The starting design is an 88-residue minibinder that lays helices 1 and 3 across strands and loops of its target, a glycosidase from Candidatus Aminicenantes.

Target: MINKKGVREKLHVVKLRITLKGKLVCLPEKVVLKPGDKIIWRWSGAQDYPFGLVIKSPYTPLTRHFYTTSLKPGVEKKIEANALKCAPAGHYHYLVAAYVDNRILVEDPEIIVRPPDKGGP

Starting design: SKEELLEQIYTEIQLALKLLKAIIVESLDKEFDKIRKTKDKKAFKKFTKKEIKEIRKEDKKRGGRFSETIEEIVKFIKKLLKKLEKIK

The predicted pose of the binder on its target:
């Protein structure tokens, strides 16, 4: 599908899951983006816990440094974000924190922004 | 209900505080869990403000590199604290 700009944005999905041992995991742990791509964090299967994430770098490759889900009952717990069109290439550690059964579980995944093709910042 | 709204707000604040603390250090939040169990809004607000102050101090000590991120989260927490005060 071509959007209004004639540019095809890639959509990346990072799936959250609580393992049998009670650990939070993000799959993939390292997501590779290009500037302008879209990324969604959502739960696998039937899990649907509130969560948030924060970019741990001084610069964010996304439109915001910090995101949270709604905690309202009946609202799917997902986060949608866009990589900035001018996002510098590099590795950006972030933290995901989920509220699960009166505990906060964390995971420390990574966003990797690919180098621009040519002449870009 | 009133109790459901209170629990939702407490959860949002604790989650935001965990993200805020993760910028600088990872630590256990057992003290917040204990304060939350007392259901004392005033005590919870006091500890929340104390934690914000400590994180700002630590970031300044390390050169202030995360001030934008910290203030984004603090703004969100302050909105939640106002909501918390209005429940009664």
């Amino acid at each position: 599908m071509i959007n209004k700009k004639g540019v095809r944005e890639k959509l990346h999905v990072v799936k959250l899951r609580i393992t049998l041992k009670g650990k939070l995991v993000c799959l993939p742990e390292k997501v590779v983006l290009k500037p302008g791509d879209k990324i969604i964090w959502r739960w696998s299967g039937a899990q649907d816990y509130p969560f948030g994430l924060v970019i741990k770098s001084p610069y964010t490759p996304l439109t915001r440094h910090f995101y949270t889900t709604s905690l309202k009952p009946g609202v799917e717990k997902k986060i949608e974000a866009n990589a900035l069109k001018c996002a510098p290439a590099g590795h950006y550690h972030y933290l995901v924190a989920a509220y699960v059964d009166n505990r906060i579980l964390v995971e420390d995944p990574e966003i990797i922004v690919r180098p621009p093709d040519k002449g870009g910042p | 209900s009133k109790e459901e709204l209170l629990e939702q707000i407490y959860t949002e604040i604790q989650l935001a505080l965990k993200l805020l603390k993760a910028i600088i250090v990872e630590s256990l939040d057992k003290e917040f869990d204990k304060i939350r169990k007392t259901k004392d809004k005033k005590a919870f607000k006091k500890f929340t403000k104390k934690e914000i102050k400590e994180i700002r101090k630590e970031d300044k000590k390390r050169g202030g590199r995360f001030s934008e991120t910290i203030e984004e989260i603090v703004k969100f927490i302050k909105k939640l604290l106002k909501k918390l005060e209005k429940i009664k």

All structures and changes in binding here come from computation, not experiment. Residues belong to the binder unless marked as the target's.

## E12H/K30P

E12 in helix 1 rests on target L71, while loop residue K30 has no lasting contact, so what does E12H/K30P do?

Computed binding goes up sharply, and this becomes the working design. H12 keeps target L71, adds target P50 and hydrogen-bonds to target T69, including its backbone. These bonds probably explain the gain, though P30, also out of contact, could help by stiffening its loop.

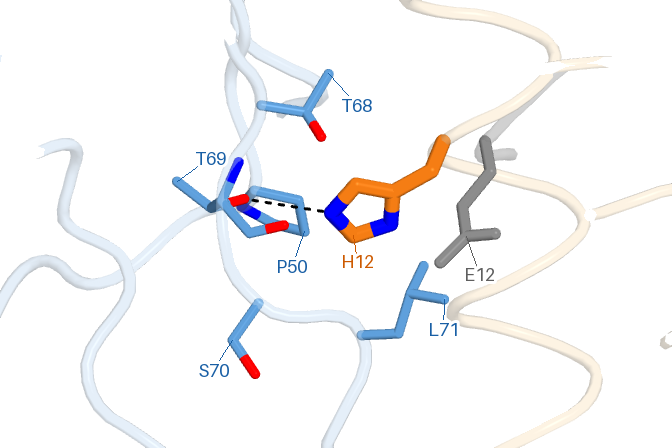
E12H near target P50, T69 and L71, with the old side chain gray, the new orange and target residues blue. Only one of the repeated predictions is pictured each time, with dashes for its possible hydrogen bonds; the text follows the consensus of the predictions, so the two can differ.

## R36F/R65F

What if R36F/R65F makes aromatics of the loop arginines touching target Y99 and P58, respectively?

Computed binding holds level, and the variant is set aside. F36 makes no stable contact and F65 only grazes target P58, suggesting neither arginine contact is essential here.

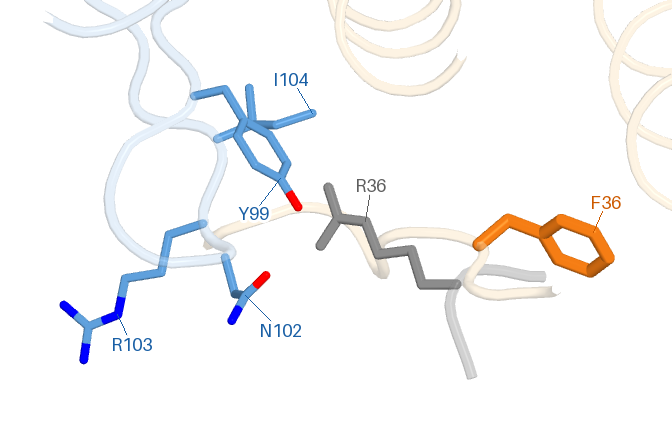
R36F near target Y99 and I104.

## A22S/R36K/F76L

A22 brushes target L95, R36 meets target Y99, and F76 covers target F66 and T68. How does A22S/R36K/F76L fare?

It is expected to reduce affinity greatly. S22 makes only glancing contacts, K36 disengages, and L76 loses target T68. Leucine may be too small to replace the ring on helix 3.

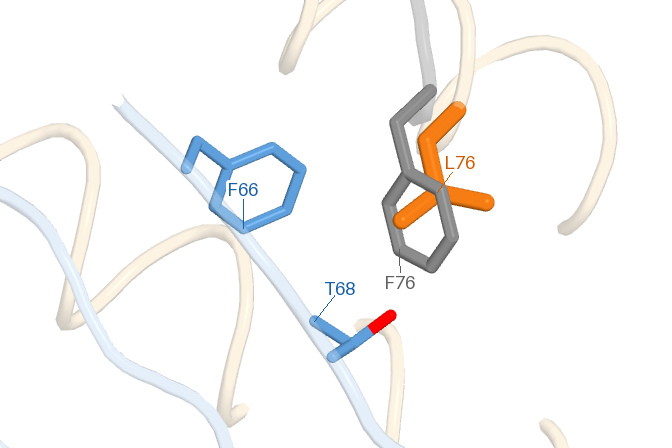
F76L beside target F66 and T68.

## F66T/L80W

With loop residue F66 against target S57 and P58, and L80 against target L71, what comes of F66T/L80W?

Computed binding goes down steeply, and no reliable pose emerges. Removing one ring, crowding in another, or both could be responsible.

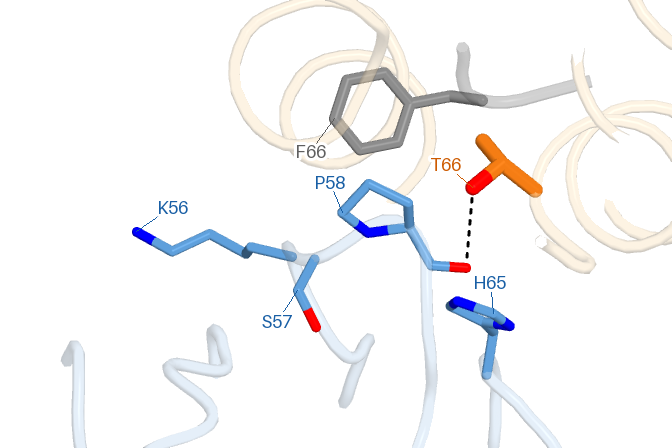
F66T near target S57 and P58.

## L19H/R36I/L80M

L19 nestles among target G52, L53, V54, F66, L95 and A97, while R36 and L80 touch target Y99 and L71. What follows from L19H/R36I/L80M?

Expected affinity is about the same, so the working design stays. H19 keeps those neighbors and hydrogen-bonds to the target G52 backbone, perhaps offsetting the cost of burying a polar ring. M80 retains its contact, while I36 does not.

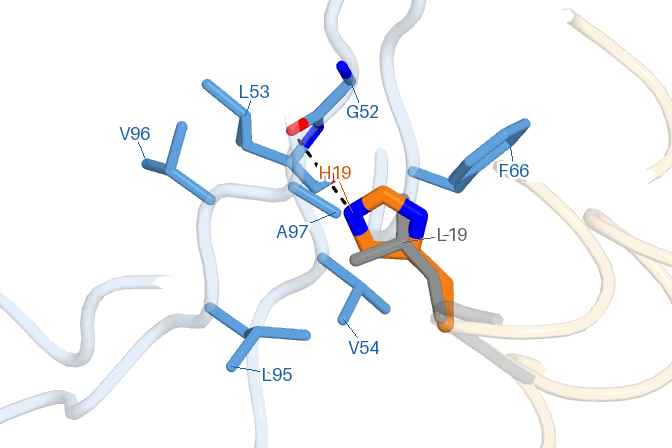
L19H among target G52, V54, F66 and A97.

## T11I/R36V/I73T

What about T11I/R36V/I73T, given that T11 touches target P50 and Y99, R36 target Y99, and I73 target F66?

The variant is expected to enhance affinity and becomes the working design. I11 and T73 keep the same partners, with isoleucine plausibly suiting its two nonpolar rings better than threonine. V36 disengages, but I35 reaches target Y99, K37 hydrogen-bonds to target N102, and E72 forms a salt bridge with target R64. No single mutation can be credited.

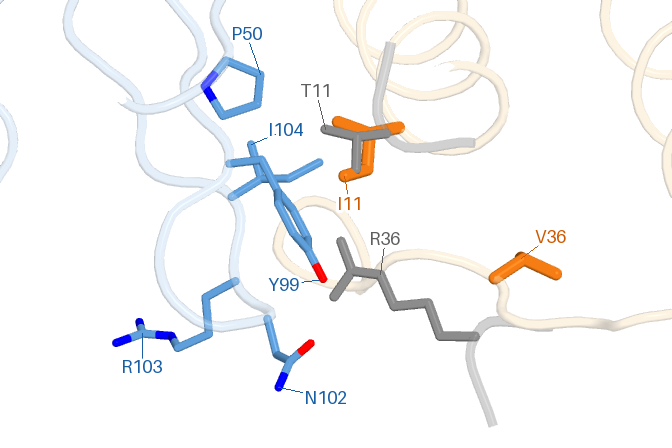
T11I and R36V with target P50, Y99 and N102.

## I23L/E68L

I23 sits on target V54 and K56, and E68 skims target H65. Does I23L/E68L matter?

Yes, computed binding goes down a long way. L23 keeps its partners and L68 settles on target H65, but loop residues I35, K37 and R65 lose contacts. The cost may lie in those indirect losses.

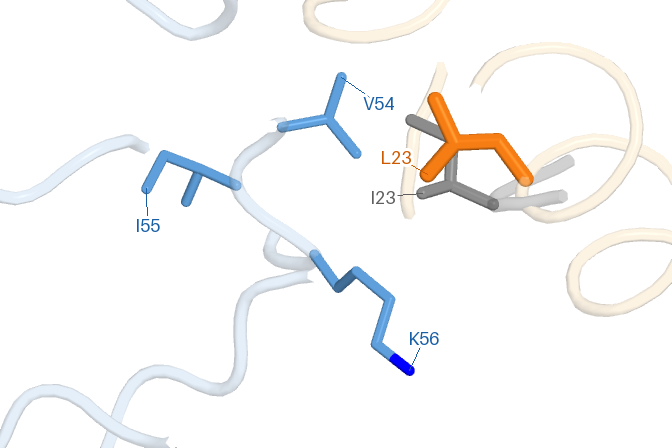
I23L beside target V54 and K56.

## Q8W/K18W/I23M

Along helix 1, Q8 touches target L71, K18 target I104, and I23 target V54 and K56. What does Q8W/K18W/I23M bring?

Computed binding goes down. W8 moves to target P50 and K77, W18 adds target V106, and M23 keeps its neighbors. Meanwhile H12 loses target P50, and R65 and F66 lose target P58, so the added bulk may disturb existing packing.

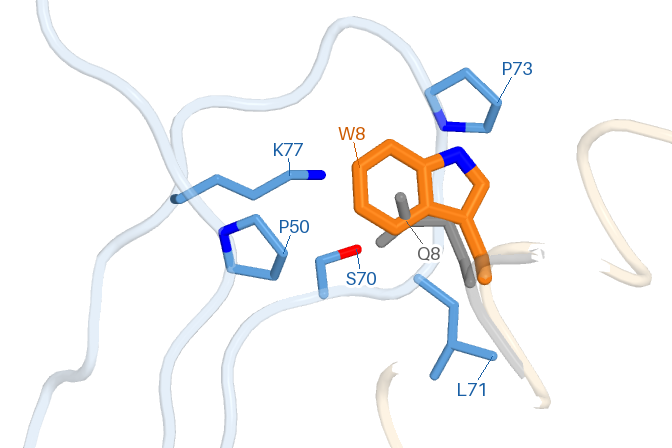
Q8W near target P50, L71 and K77.

## R65I/E68L

How does R65I/E68L play out, when R65 leans on target P58 and E68 grazes target H65?

A large reduction in affinity is expected. Neither new side chain holds a contact, the binder shifts, and F32, I35 and K37 lose contacts. Removing two charges may favor a poorer placement.

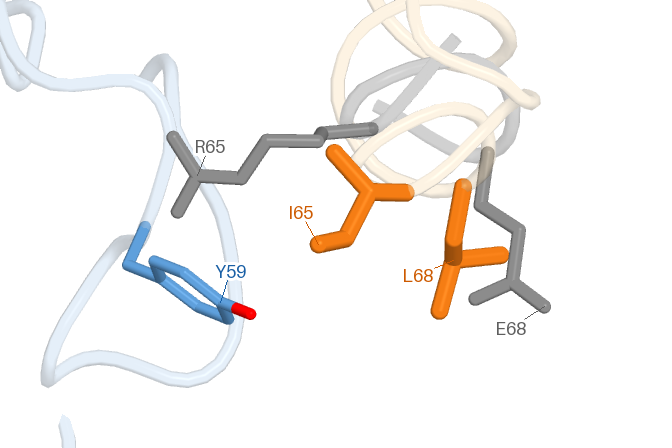
R65I and E68L with target Y59, the old binder overlaid on the new pose.

## I11K/D33R/R65Q

I11 touches target P50 and Y99, and R65 target P58. Loop residue D33 forms a salt bridge with target R103 and a backbone hydrogen bond with target I104. What happens with I11K/D33R/R65Q?

Computed binding goes down heavily. K11 keeps its partners and Q65 adds target Y59, but R33 loses both links. Repulsion from target R103 is a likely contributor.

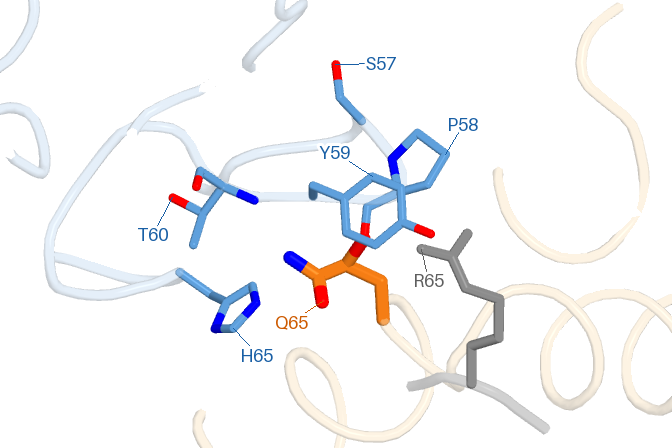
R65Q near target P58 and Y59, the old binder overlaid on the new pose.

## L15I/R65I/F66Y

L15 lies on target F51, A97 and I104, R65 on target P58, and F66 along target K56 to P58. Where does L15I/R65I/F66Y lead?

Computed binding is essentially unchanged, and the working design stands. I15 meets target P50, F51 and Y99, I65 brushes target P58, and Y66 hydrogen-bonds to the target K56 backbone. Gains and losses seem to cancel.

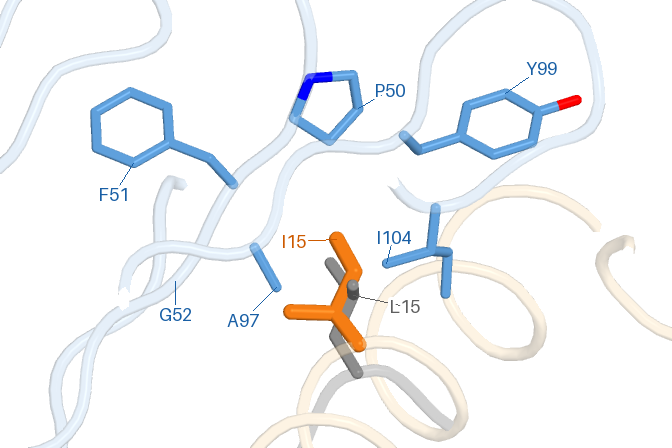
L15I among target P50, F51, A97 and Y99.

## Q8W/I9A

Q8 rests on target L71, which I9 scarcely reaches, so what is the effect of Q8W/I9A?

The pair is expected to reduce affinity severely, leaving the pose uncertain. W8 was accommodated earlier, so losing I9, perhaps a support for the binder's fold, may contribute.

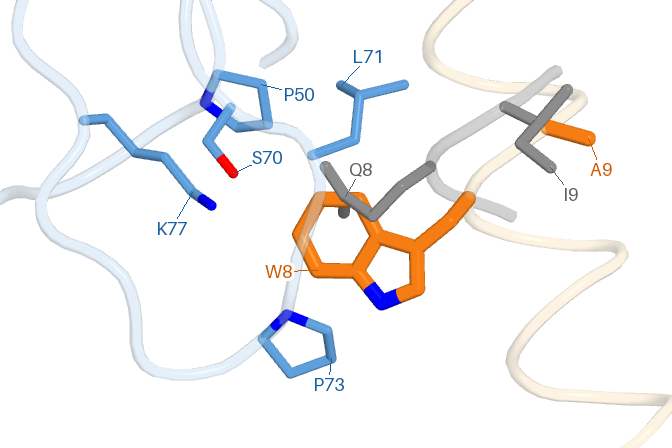
Q8W and I9A near target L71 and P73.

## L15Y/L19W/R65Y

L15 and L19 fit against the target's strands, and R65 against target P58. What if L15Y/L19W/R65Y makes all three aromatic?

Computed binding goes down drastically, with no dependable placement. The larger rings at 15 and 19 probably overfill the center of the interface.

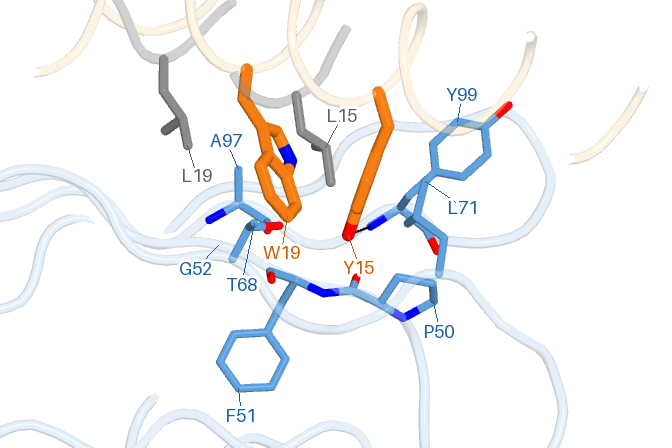
L19W and L15Y near target F51, G52 and A97.

## L5I/L80D

L5 has no regular target partner, whereas L80 in helix 3 touches target L71. How does L5I/L80D compare?

It is expected to reduce affinity greatly, and no pose is convincing. Placing a charge against the target's leucine seems the likelier cause.

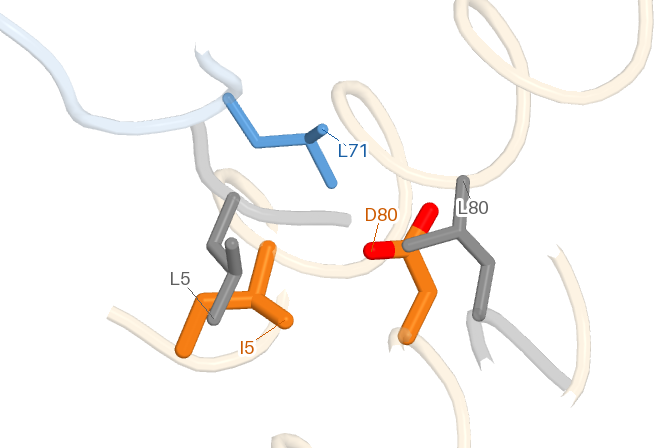
L80D and L5I with target L71, the variant overlaid on the earlier pose.

## H12L/L19F

H12 hydrogen-bonds to target T69, and L19 fills the patch around target V54. What does H12L/L19F change?

Computed binding goes down sharply. F19 keeps the same neighbors, while L12 touches target T68 and L71 without hydrogen bonds. I11 and L15 also lose contacts, so both lost bonding and crowding are plausible.

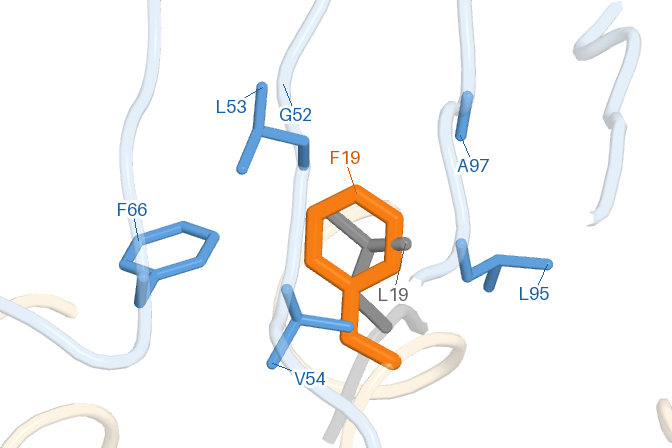
L19F among target V54, F66 and L95.

## H12L/D33Y/E72S

H12 bonds to target T69, D33 to target R103 and I104, and E72 to target R64, H65 and F66. What results from H12L/D33Y/E72S?

Together they are expected to reduce affinity by a wide margin. L12 loses the hydrogen bonds, Y33 keeps only the backbone link, and S72 hardly reaches target H65. A new bond from binder T69 to target H65 apparently cannot compensate.

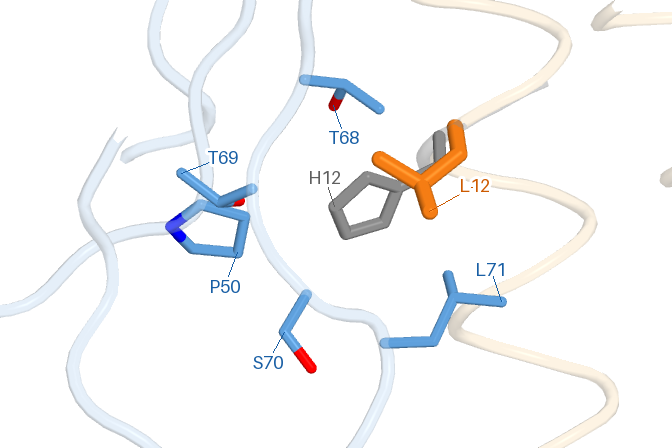
H12L near target T68, T69 and L71.

## K37A/T69I

With K37 hydrogen-bonded to target N102 and T69 of helix 3 against target H65, how does K37A/T69I do?

Computed binding goes down. I69 still meets target H65, but A37 loses the bond, and R65 and F66 leave target P58. Either loss could contribute.

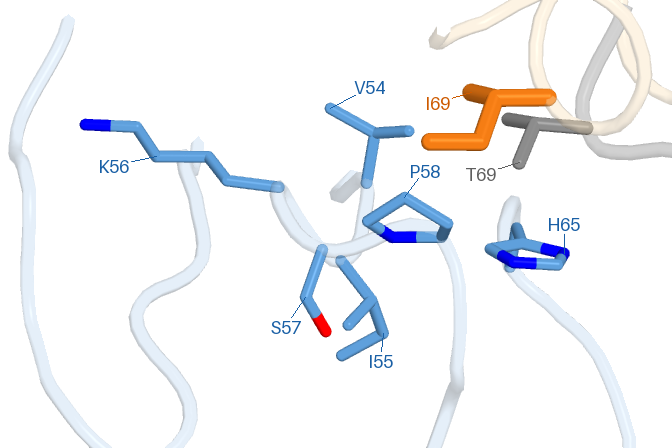
T69I near target P58 and H65.

## H12F/L15F/E72K

H12 bonds to target T69, L15 lies by target F51, and E72 pairs with target R64. What does H12F/L15F/E72K do?

Computed binding goes down steeply, without a trustworthy pose. Several costs probably combine: F12 cannot make histidine's hydrogen bonds, F15 adds bulk, and K72 would face a like charge.

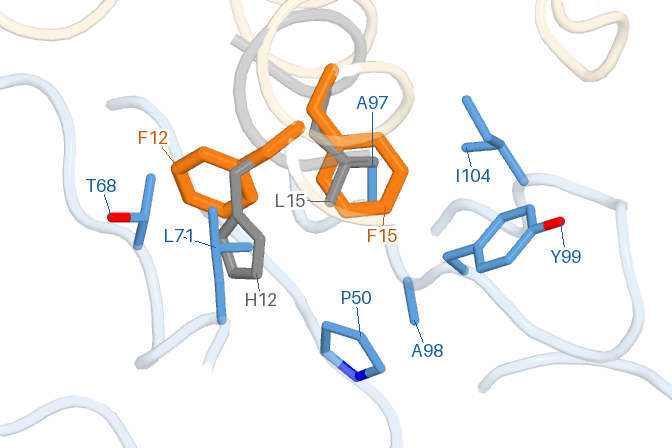
L15F and H12F near target P50, L71 and A97.

## What the target wants

The best design carries E12H/K30P and T11I/R36V/I73T. Its interface is confidently modelled, and its computed binding is far above the start's.

Final design: SKEELLEQIYIHIQLALKLLKAIIVESLDPEFDKIVKTKDKKAFKKFTKKEIKEIRKEDKKRGGRFSETIEETVKFIKKLLKKLEKIK

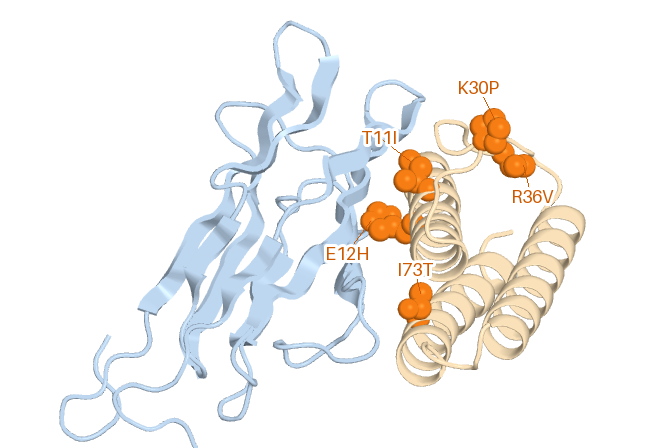
The final complex, with the target pale blue, the binder pale orange and mutated side chains as orange spheres.

The predictions favor a center of medium-sized nonpolar side chains, with I11, L15 and L19 facing target P50, F51, V54, A97 and Y99. Variants containing I15 or H19 hold level. Around this center they favor I23, aromatic rings at 66 and 76, and leucine or methionine at 80.

They also favor matched polar partners at the rim: H12 with target T69, D33 with target R103, K37 with target N102, and E72 with target R64 and H65. Position 36 needs no contact of its own.

They disfavor phenylalanine or larger rings at 15 and 19, tryptophan at 8, leucine at 68, aspartate at 80, a nonpolar residue at 12, and charge reversal at 33 or 72. Because every variant combines mutations, each of these preferences remains an inference.